The starting design was an antibody Fv against ThiS, a small bacterial sulfur-carrier protein involved in thiamine biosynthesis.

Target sequence: MAQETSGELKLTVNGEMRRIAAGATIADLVESLGLNPQKVAVEHNAEIAPRSTLADVALADGDVLEIVHFVGGG

Starting design: VH: QVQLLQGGAGLLKPSETLSLTCAVYGGSVSDYDWSWIRQPPGKGLEWIGEIDTSGKTYYNPSLESRISISVDTSKNQVFLRVRFVTAADTAVYFCSGTLLLDDSGEVEDIWGQGTMVTVSS VL: DIVMTQSPLSLPVTPGEPASISCRSSQSLVDPIGQNQLVWYLQKPGQAPHLLIYLASRRYSGVPGRFSGSGSGTDFTLKISRVEVEDVGVYYCMQIFETPYTFGQGTKLEIK

Backbone model:
């Protein structure tokens, strides 16, 4: 059967469309991409989302995110 | 401006424990990911390991059982310990800190000047 | 472990001329959001390494504009448009895609 899409959000992440469950936070998105939320810098709808707040910011349908991932090598 | 001052014993006998410090000035040790990198004389660079801002450690498997990296926030210092050293551990050891800034995705990358460690034969 | 291979290992250059250094990884360094987890360092004689380029192509703050990085996936290049005497040292690429992080062998740039 076709999967029910009710309760999914459509986002743009670095210019590409992505889907995630309703109720997800920015941190949830970052983790779903296989990235560490402590190793990213995020703009959410053209505004800085401080790293300390990523777990507290809920996503909304149509949100636009720009993510930089950098782990540091020393 | 953040600066790093490295310290610790530079001359060791085989089987001893190497203990190095990296003191952080002009910033907080808690803000950076800390790495240790070594360079044998005349040779290239080798990543030893890292401790991130959450305290999680990542070690090079070639050294994994012998190393530990830790942070002491009260002293504002980073530490490296290498147990059971041999002549193969002779190298200059660098500490390095990395911070990814919230805004713009710019980075800070800072290095100590290195500590020469010699393991006698 | 990801093997990083640099070419050339020795690079004699006349001041004012361009230089190009190749770095190849044994697997793709592209992360899940399309970023190449590749950095370039310069180690000047007697000094610690310092960062030149991160994410394959972003110039670190304070690095002169004559330095540029390019490439994607497994093939990366550092270019110096006009070499100056102060550019002497050993250039390293480093992958930060997965632990253990690994360096190339280094390219020694010298004035001939």
């Amino acid at each position: 059967m076709a999967q029910e899409t009710s309760g999914e959000l459509k986002l743009t992440v670095n210019g590409e469309m992505r889907r995630i469950a309703a109720g997800a936070t920015i941190a949830d998105l970052v983790e779903s991409l296989g990235l560490n939320p402590q190793k990213v810098a995020v703009e959410h709808n053209a505004e800085i989302a401080p790293r300390s707040t990523l777990a507290d910011v809920a996503l909304a349908d149509g949100d636009v995110l720009e993510i930089v991932h950098f782990v540091g090598g020393g | 401006q953040v600066q790093l001052l490295q310290g610790g014993a530079g001359l060791l006998k085989p089987s001893e424990t190497l203990s190095l410090t990296c003191a952080v000035y002009g910033g907080s040790v808690s803000d950076y990911d800390w790495s240790w990198i070594r360079q044998p004389p005349g040779k290239g660079l080798e990543w030893i390991g890292e401790i991130d801002t959450s305290g999680k450690t990542y070690y090079n498997p070639s050294l994994e059982s012998r190393i530990s990296i830790s942070v002491d926030t009260s002293k504002n210092q980073v530490f490296l310990r290498v147990r059971f050293v041999t002549a193969a551990d002779t190298a200059v050891y660098f500490c390095s800190g990395t911070l990814l800034l919230d805004d713009s995705g710019e980075v800070e990358d800072i290095w100590g000047q290195g500590t020469m460690v010699t393991v006698s034969s | 472990d990801i093997v990083m291979t640099q070419s050339p290992l020795s690079l004699p250059v006349t001041p004012g001329e361009p230089a190009s250094i190749s770095c190849r990884s044994s697997q793709s360094l592209v992360d899940p959001i399309g970023q190449n987890q590749l950095v370039w360092y310069l180690q000047k004689p007697g000094q610690a390494p310092h960062l030149l380029i991160y994410l394959a192509s972003r110039r670190y703050s304070g690095v002169p504009g004559r330095f540029s990085g390019s490439g994607s996936g497994t093939d990366f290049t550092l270019k110096i448009s006009r070499v100056e005497v102060e550019d002497v040292g050993v250039y390293y690429c480093m992958q930060i895609f997965e632990t253990p992080y690994t360096f190339g062998q280094g390219t020694k740039l010298e004035i001939k």

H: and L: mark the binder's heavy and light chains, target residues have no prefix, and numbering is sequential along each chain. However plausible they look, all structures and binding effects here were computed rather than measured.

The target's C-terminal tail, Gly72 to Gly74, reached between the two variable domains. Just before it, Phe70 sat among side chains from both. CDR-H3 extended toward Ile48 and Arg51, while CDR-L1 lay along Ile67 and His69. This design was the first lead, and each round was built on the current lead.

## Round 1: L:P32L/L:Y54L

L:Pro32 touched Leu33 and Leu35, and the framework residue L:Tyr54 rested on Phe70. When both became leucine, the predicted complex was weaker. L:Leu54 still reached Phe70, but L:Leu32 lost Leu35, and the salt bridge from H:Asp33 to Lys39 disappeared. Either the proline's rigidity or the tyrosine's broad ring may have been missed.

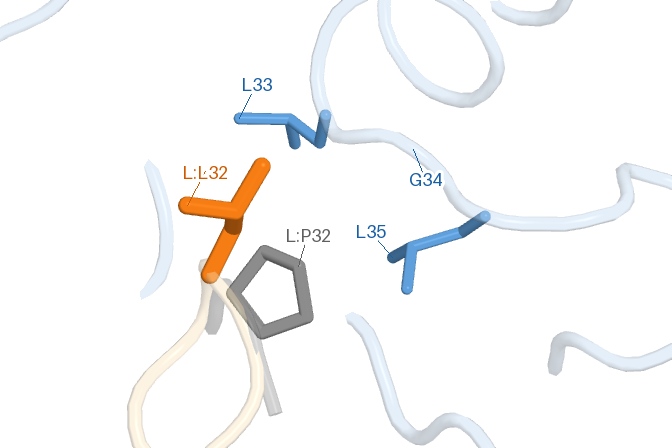
L:P32L beside Leu33, Gly34 and Leu35, with the old side chain gray, the new one orange and target residues blue. The close-ups each come from a single predicted structure, whose polar contacts are dashed; the description keeps to bonds found in a majority of the models.

## Round 2: H:L100E/H:V107I

In CDR-H3, H:Leu100 lay against Val40, Ala41 and Phe70, and H:Val107 also touched Phe70. With these replacements, the binder was expected to bind far less avidly than the current lead. No reliable pose emerged, so there were no contacts to interpret. Putting a charge against a hydrophobic patch was a plausible cause, though the isoleucine could have contributed.

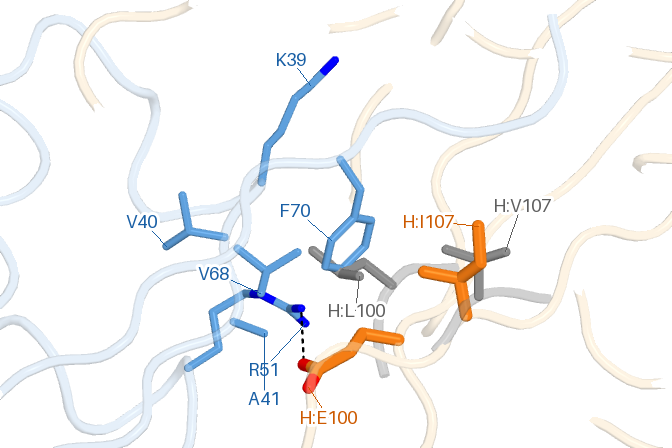
H:L100E/H:V107I with Val40, Ala41, Arg51 and Phe70.

## Round 3: H:D103T/L:Y101F

H:Asp103 in CDR-H3 touched Ile48, while L:Tyr101 in CDR-L3 met Val71 and Gly73. In the prediction, this variant seemed to bind about as strongly as the current lead, and it was not kept. The threonine only grazed Ile48, the phenylalanine retained just Gly73, and H:Asp102 lost its salt bridge to Arg51. A new hydrogen bond from H:Trp111 to the Gly74 backbone may have compensated.

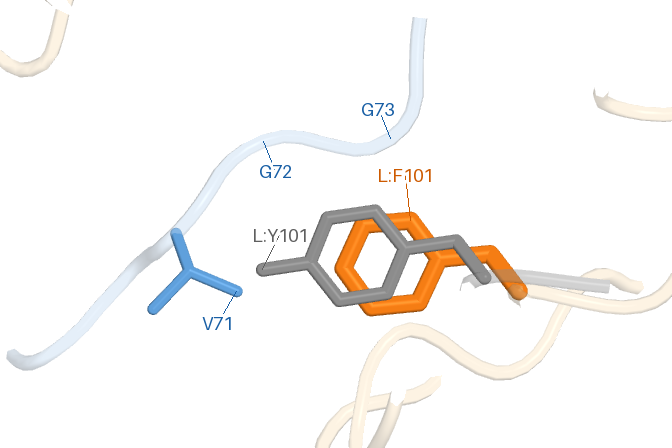
L:Y101F beside Val71, Gly72 and Gly73.

## Round 4: H:D102T/L:R58K

H:Asp102 sat against Pro50 and held Arg51 by both a salt bridge and a hydrogen bond to its backbone. L:Arg58 in CDR-L2 merely brushed Val68. When the pair entered the current lead, modelled binding weakened. The threonine made only glancing contacts and the lysine had no stable partner, so losing the hold on Arg51 looked like the larger cost.

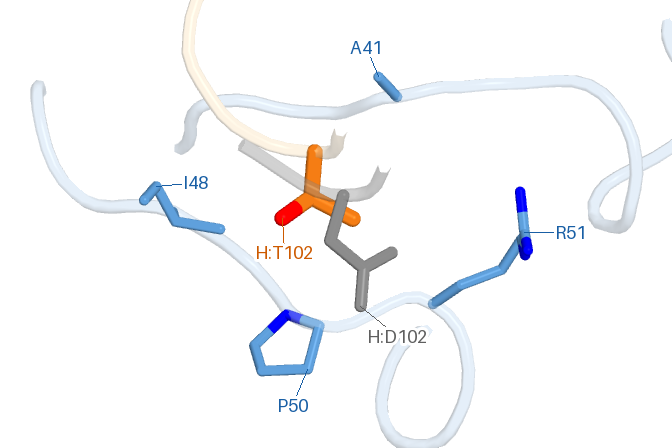
H:D102T with Ala41, Ile48, Pro50 and Arg51.

## Round 5: H:D102N/H:S104Y

Arg51's partner H:Asp102 became a neutral amide, and nearby H:Ser104, which had no consistent contact, became tyrosine. For this pair, predicted binding was lower. The asparagine only skimmed Ile48, and the tyrosine found no partner. H:Leu101 gained Ala41 and Ile48, but H:Leu100 lost its backbone hydrogen bond to Arg51. Aspartate's shape without its charge was apparently not enough to hold the loop there.

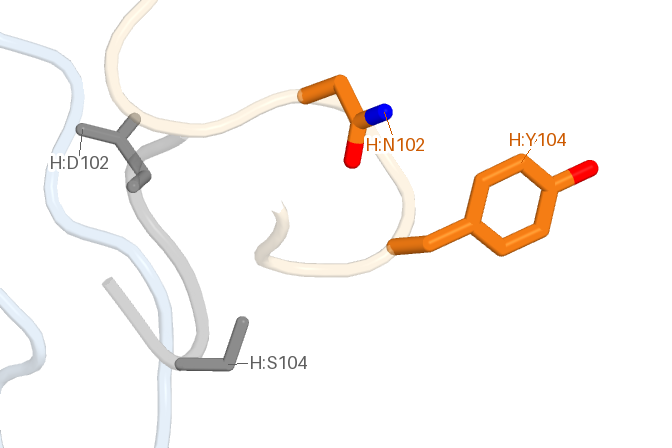
H:D102N/H:S104Y with the old binder laid onto the new pose and no target residue near enough to draw.

## Round 6: H:D52Y/L:L55F

H:Asp52 in CDR-H2 lightly touched Asn36 and Lys39, and L:Leu55 in CDR-L2 leaned on Phe70. Set against the current lead, the variant was predicted to bind worse. The tyrosine met Lys39 and the phenylalanine spread across Val68, His69 and Phe70. However, H:Glu50 lost its salt bridge to Lys39, and CDR-H3 lost contacts with Pro50 and Arg51. Accommodating two rings may have cost more than the new contacts returned.

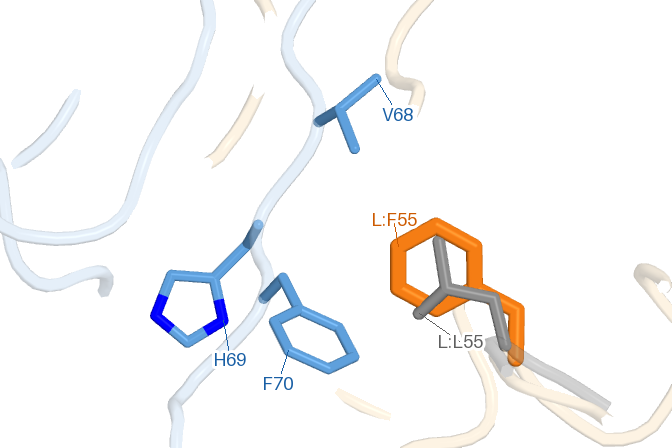
L:L55F beside Val68, His69 and Phe70.

## Round 7: H:D103G

This replacement removed the CDR-H3 side chain that rested on Ile48. When it was introduced, the computed complex was tighter, and the variant became the current lead. The glycine only brushed Ala41, Val42, Glu43 and Ile48, and L:Pro32 lost its contacts with Arg18 and Leu33, so contacts did not explain the gain. Glycine may have eased the loop's turn. Removing a charge near Glu43 might also have helped, although threonine did that in round 3 with no net benefit for that pair.

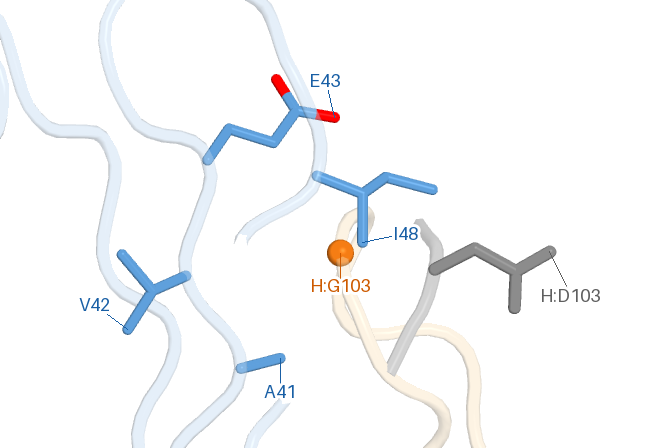
H:D103G with Ala41, Val42, Glu43 and Ile48.

## Round 8: L:P32S

L:Pro32 in CDR-L1 now touched only Leu35. The binder with serine there was expected to bind as avidly as the current lead, which stayed in place. Serine formed hydrogen bonds with Arg18 and the Leu33 backbone, while the Leu35 contact went and L:Ile96 lost Val71. It looked like an even exchange of packing for polar contacts.

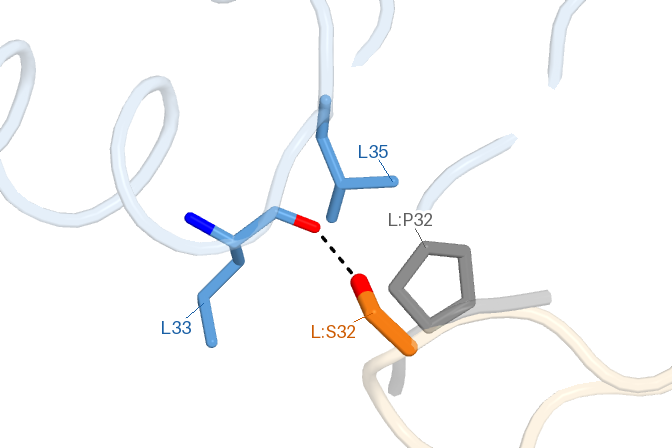
L:P32S beside Leu33 and Leu35.

## Round 9: H:V107T

H:Val107 pressed against Phe70, and threonine exchanged one of its methyl groups for a hydroxyl. As modelled, the variant seemed to bind far less strongly than the current lead. Threonine still touched Phe70, so the contacts alone gave no explanation. The likely cost was burying a hydroxyl beside the ring without a good hydrogen-bond partner.

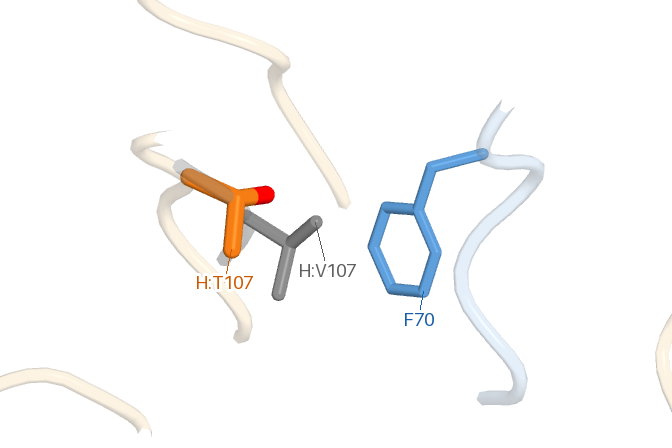
H:V107T beside Phe70.

## Round 10: H:S104Y/H:D109N

In CDR-H3, H:Ser104 now grazed Glu43 and Val68, and H:Asp109 just reached Gly74. When both replacements went into the current lead, predicted binding improved, and they were carried forward. The tyrosine lay against Glu43, the asparagine hydrogen-bonded to the Gly74 backbone, and H:Ser35 and H:Trp47 gained bonds to the Gly73 backbone.

A neutral amide probably suited the target's terminal carboxylate better than an acid did, but neither replacement was tested alone. The same tyrosine had found nothing in round 5, suggesting that its contacts depended on the surrounding loop.

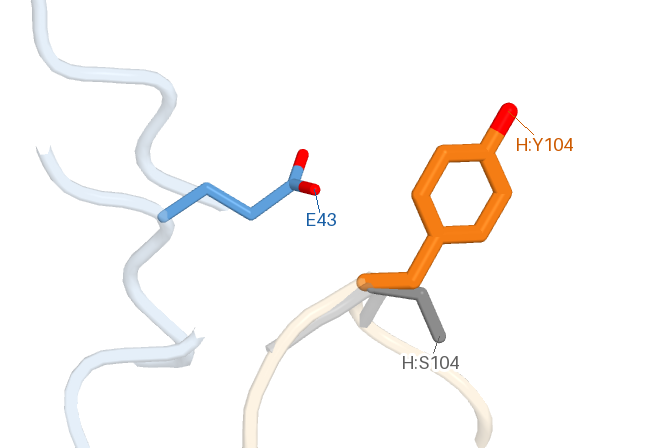
H:S104Y beside Glu43.

## Round 11: H:G105Y/L:P32I

H:Gly105 in CDR-H3 skimmed Ala41 and Val68, and L:Pro32 rested on Leu35. For this pair, computed binding was much lower. The isoleucine reached Leu33 and Leu35, but the tyrosine made no lasting contact, and other light-chain contacts with Leu33, Val68 and His69 were lost. Since the proline had been replaceable by serine, disturbing the glycine was the likelier cause, though unproven.

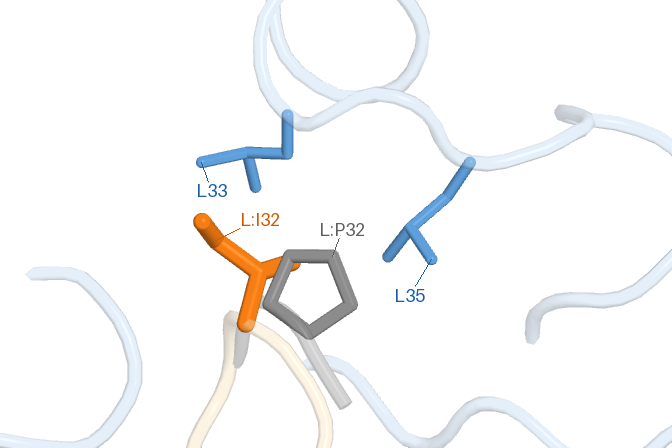
L:P32I beside Leu33 and Leu35.

## Round 12: H:E50Q/L:Q37S

H:Glu50 in CDR-H2 by now only brushed Lys39, Val71 and Gly73. L:Gln37 in CDR-L1 hydrogen-bonded to both the backbone and side chain of His69. With the two replacements, the modelled complex was tighter, making this the current lead. The glutamine bonded to the Gly72 backbone, while the serine let go of His69. An amide can donate a hydrogen bond to a backbone carbonyl where a carboxylate cannot, which may explain the gain, although the serine's share was not isolated.

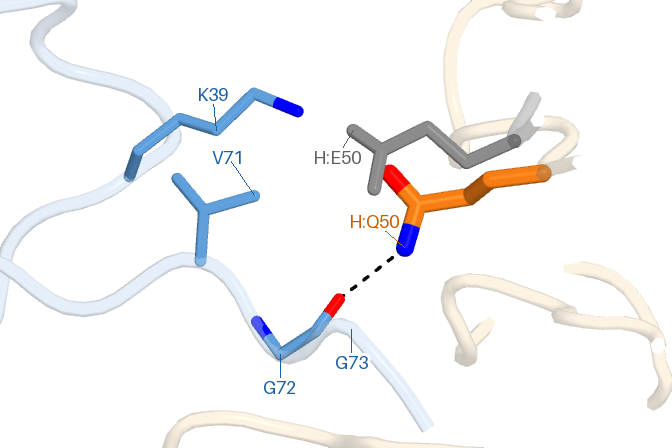
H:E50Q with Lys39, Val71, Gly72 and Gly73.

## Round 13: H:D102F/H:G105H

H:Asp102 still held Pro50 and Arg51, and H:Gly105 lay lightly against Ala41 and Val68. This binder was predicted to bind far less avidly than the current lead. The phenylalanine only grazed Ile48, the histidine only grazed Val68, and H:Tyr104 came off Ile48. Losing Arg51 again probably hurt, and a side chain in place of the glycine may have added strain.

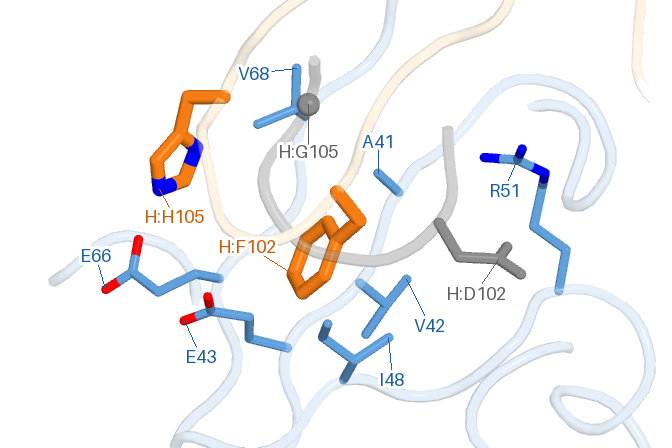
H:D102F/H:G105H with Ala41, Glu43, Ile48, Arg51 and Val68.

## Round 14: H:S96I/L:I96A

H:Ser96, at the base of CDR-H3, hydrogen-bonded to the Gly74 backbone, and L:Ile96 in CDR-L3 touched Phe70. By prediction, the variant seemed to bind about as strongly as the current lead, so it was not kept. H:Ile96 met Gly74 without the hydrogen bond, and both L:Ala96 and L:Val39 lost Phe70. The contacts did not explain this tolerance, though extra bulk near the tail may have offset the losses.

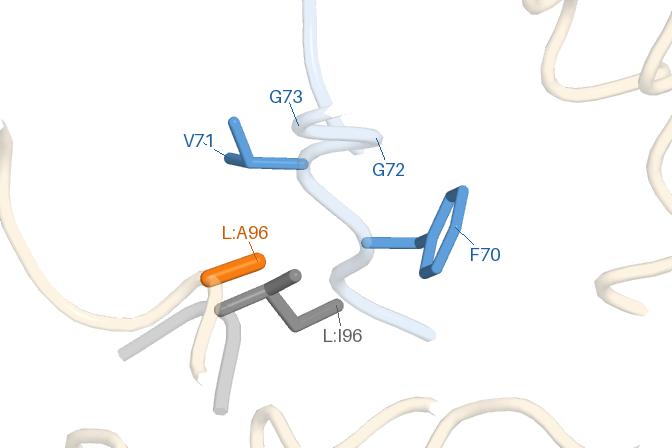
L:I96A with the target stretch from Phe70 to Gly73.

## Round 15: L:L55F/L:I96W

L:Leu55 and L:Ile96 both bordered Phe70. When aromatics replaced them in the current lead, computed binding was greatly weakened. Both rings reached Phe70, with the phenylalanine adding Val68 and the tryptophan extending along the tail. Meanwhile H:Thr98 lost Gly72, L:Val39 lost Phe70, and L:Gln35 lost its bond to the Ile67 backbone. The cleft was probably overfilled.

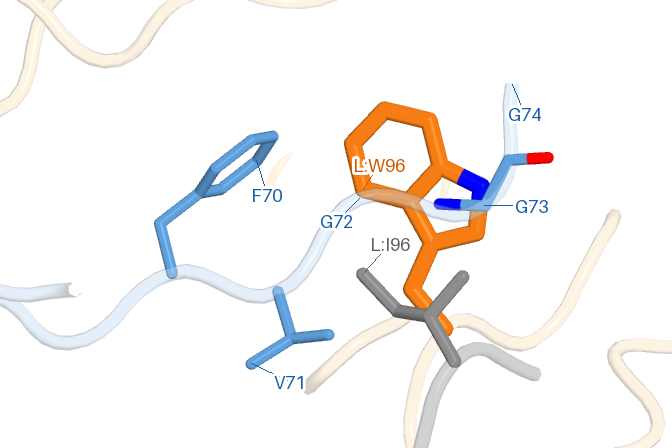
L:I96W with the target stretch from Phe70 to Gly74.

## Round 16: H:S35T/L:L55P

H:Ser35 in CDR-H1 hydrogen-bonded to the Gly73 backbone, and L:Leu55 flanked Phe70. For these replacements, predicted binding was far lower. The threonine touched Gly73 and Gly74 without that bond, H:Trp47 lost its own bond to Gly73, and the proline made no stable contact. Damage at the tail and beside Phe70 could both have contributed.

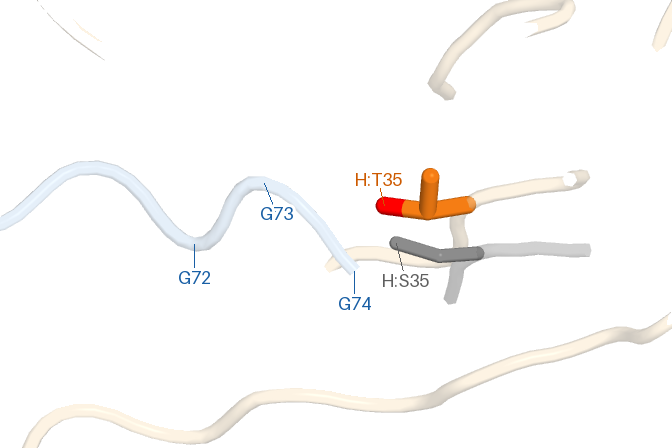
H:S35T beside Gly72, Gly73 and Gly74.

## Round 17: H:L100A/H:N109R

H:Leu100 covered Val40, Ala41 and Phe70, while H:Asn109 bonded to the Gly74 backbone. When both were replaced, the modelled complex was much weaker. The pose shifted, the alanine kept only Phe70, and the arginine merely brushed the tail. H:Ser96 also lost Gly74. Shrinking a hydrophobic anchor while crowding the tail may have unseated the target, despite new contacts from H:Asp33 and H:Tyr58.

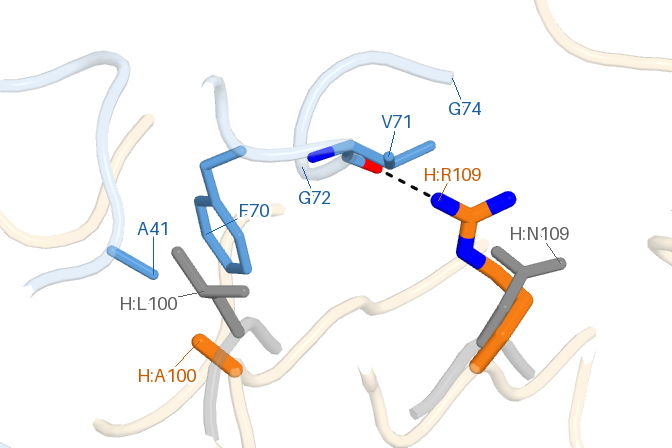
H:L100A/H:N109R near Ala41, Phe70, Gly72 and Gly74, with the old binder laid onto the new pose.

## Round 18: H:V107W/L:L55N

H:Val107 and L:Leu55 each presented an aliphatic surface to Phe70. The binder with this pair was expected to bind far less avidly than the current lead. The tryptophan still met Phe70 and the asparagine bonded to the His69 backbone, but packing was lost between H:Asp102 and Arg51, H:Tyr104 and Ile48, and L:Val39 and Phe70. The large ring may have displaced CDR-H3 while the amide made the pocket more polar.

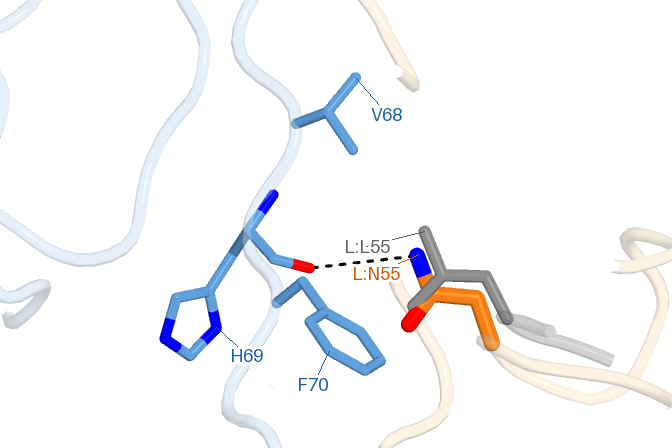
L:L55N beside Val68, His69 and Phe70.

## What the predictions favored

The best design came from round 12. It carried H:E50Q/H:D103G/H:S104Y/H:D109N/L:Q37S and was predicted to bind far better than the start.

Final design: VH: QVQLLQGGAGLLKPSETLSLTCAVYGGSVSDYDWSWIRQPPGKGLEWIGQIDTSGKTYYNPSLESRISISVDTSKNQVFLRVRFVTAADTAVYFCSGTLLLDGYGEVENIWGQGTMVTVSS VL: DIVMTQSPLSLPVTPGEPASISCRSSQSLVDPIGQNSLVWYLQKPGQAPHLLIYLASRRYSGVPGRFSGSGSGTDFTLKISRVEVEDVGVYYCMQIFETPYTFGQGTKLEIK

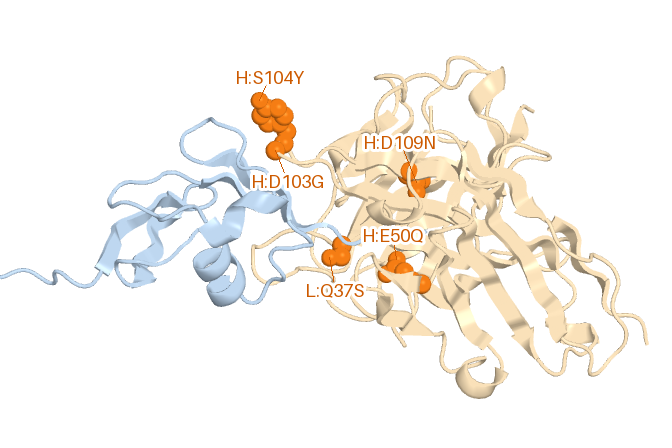
The whole final complex, with the target pale blue, the binder pale orange and side chains that differ from the start as orange spheres.

Around Phe70, the predictions favored moderately sized aliphatic side chains: H:Leu100, H:Val107 and L:Leu55. The evidence was cleanest for H:Val107, where one hydroxyl was very costly, whereas the other two were only changed in pairs. At Arg51 they favored the acid H:Asp102, as every variant lacking it fared worse.

Along the glycine tail, they favored neutral hydrogen-bond donors, with H:Gln50 and H:Asn109 replacing acids and H:Ser35 and H:Trp47 also reaching the target backbone. The tip of CDR-H3 did best with H:Gly103 and H:Gly105 flanking H:Tyr104. There was some freedom at L:Pro32 and, when replaced together, at H:Ser96 and L:Ile96.

The predictions argued against polar groups or oversized rings beside Phe70, against losing the charge facing Arg51, and against bulk in place of H:Gly105. A larger side chain often touched more of the target while existing contacts fell away, so added contact alone was a poor guide to predicted binding.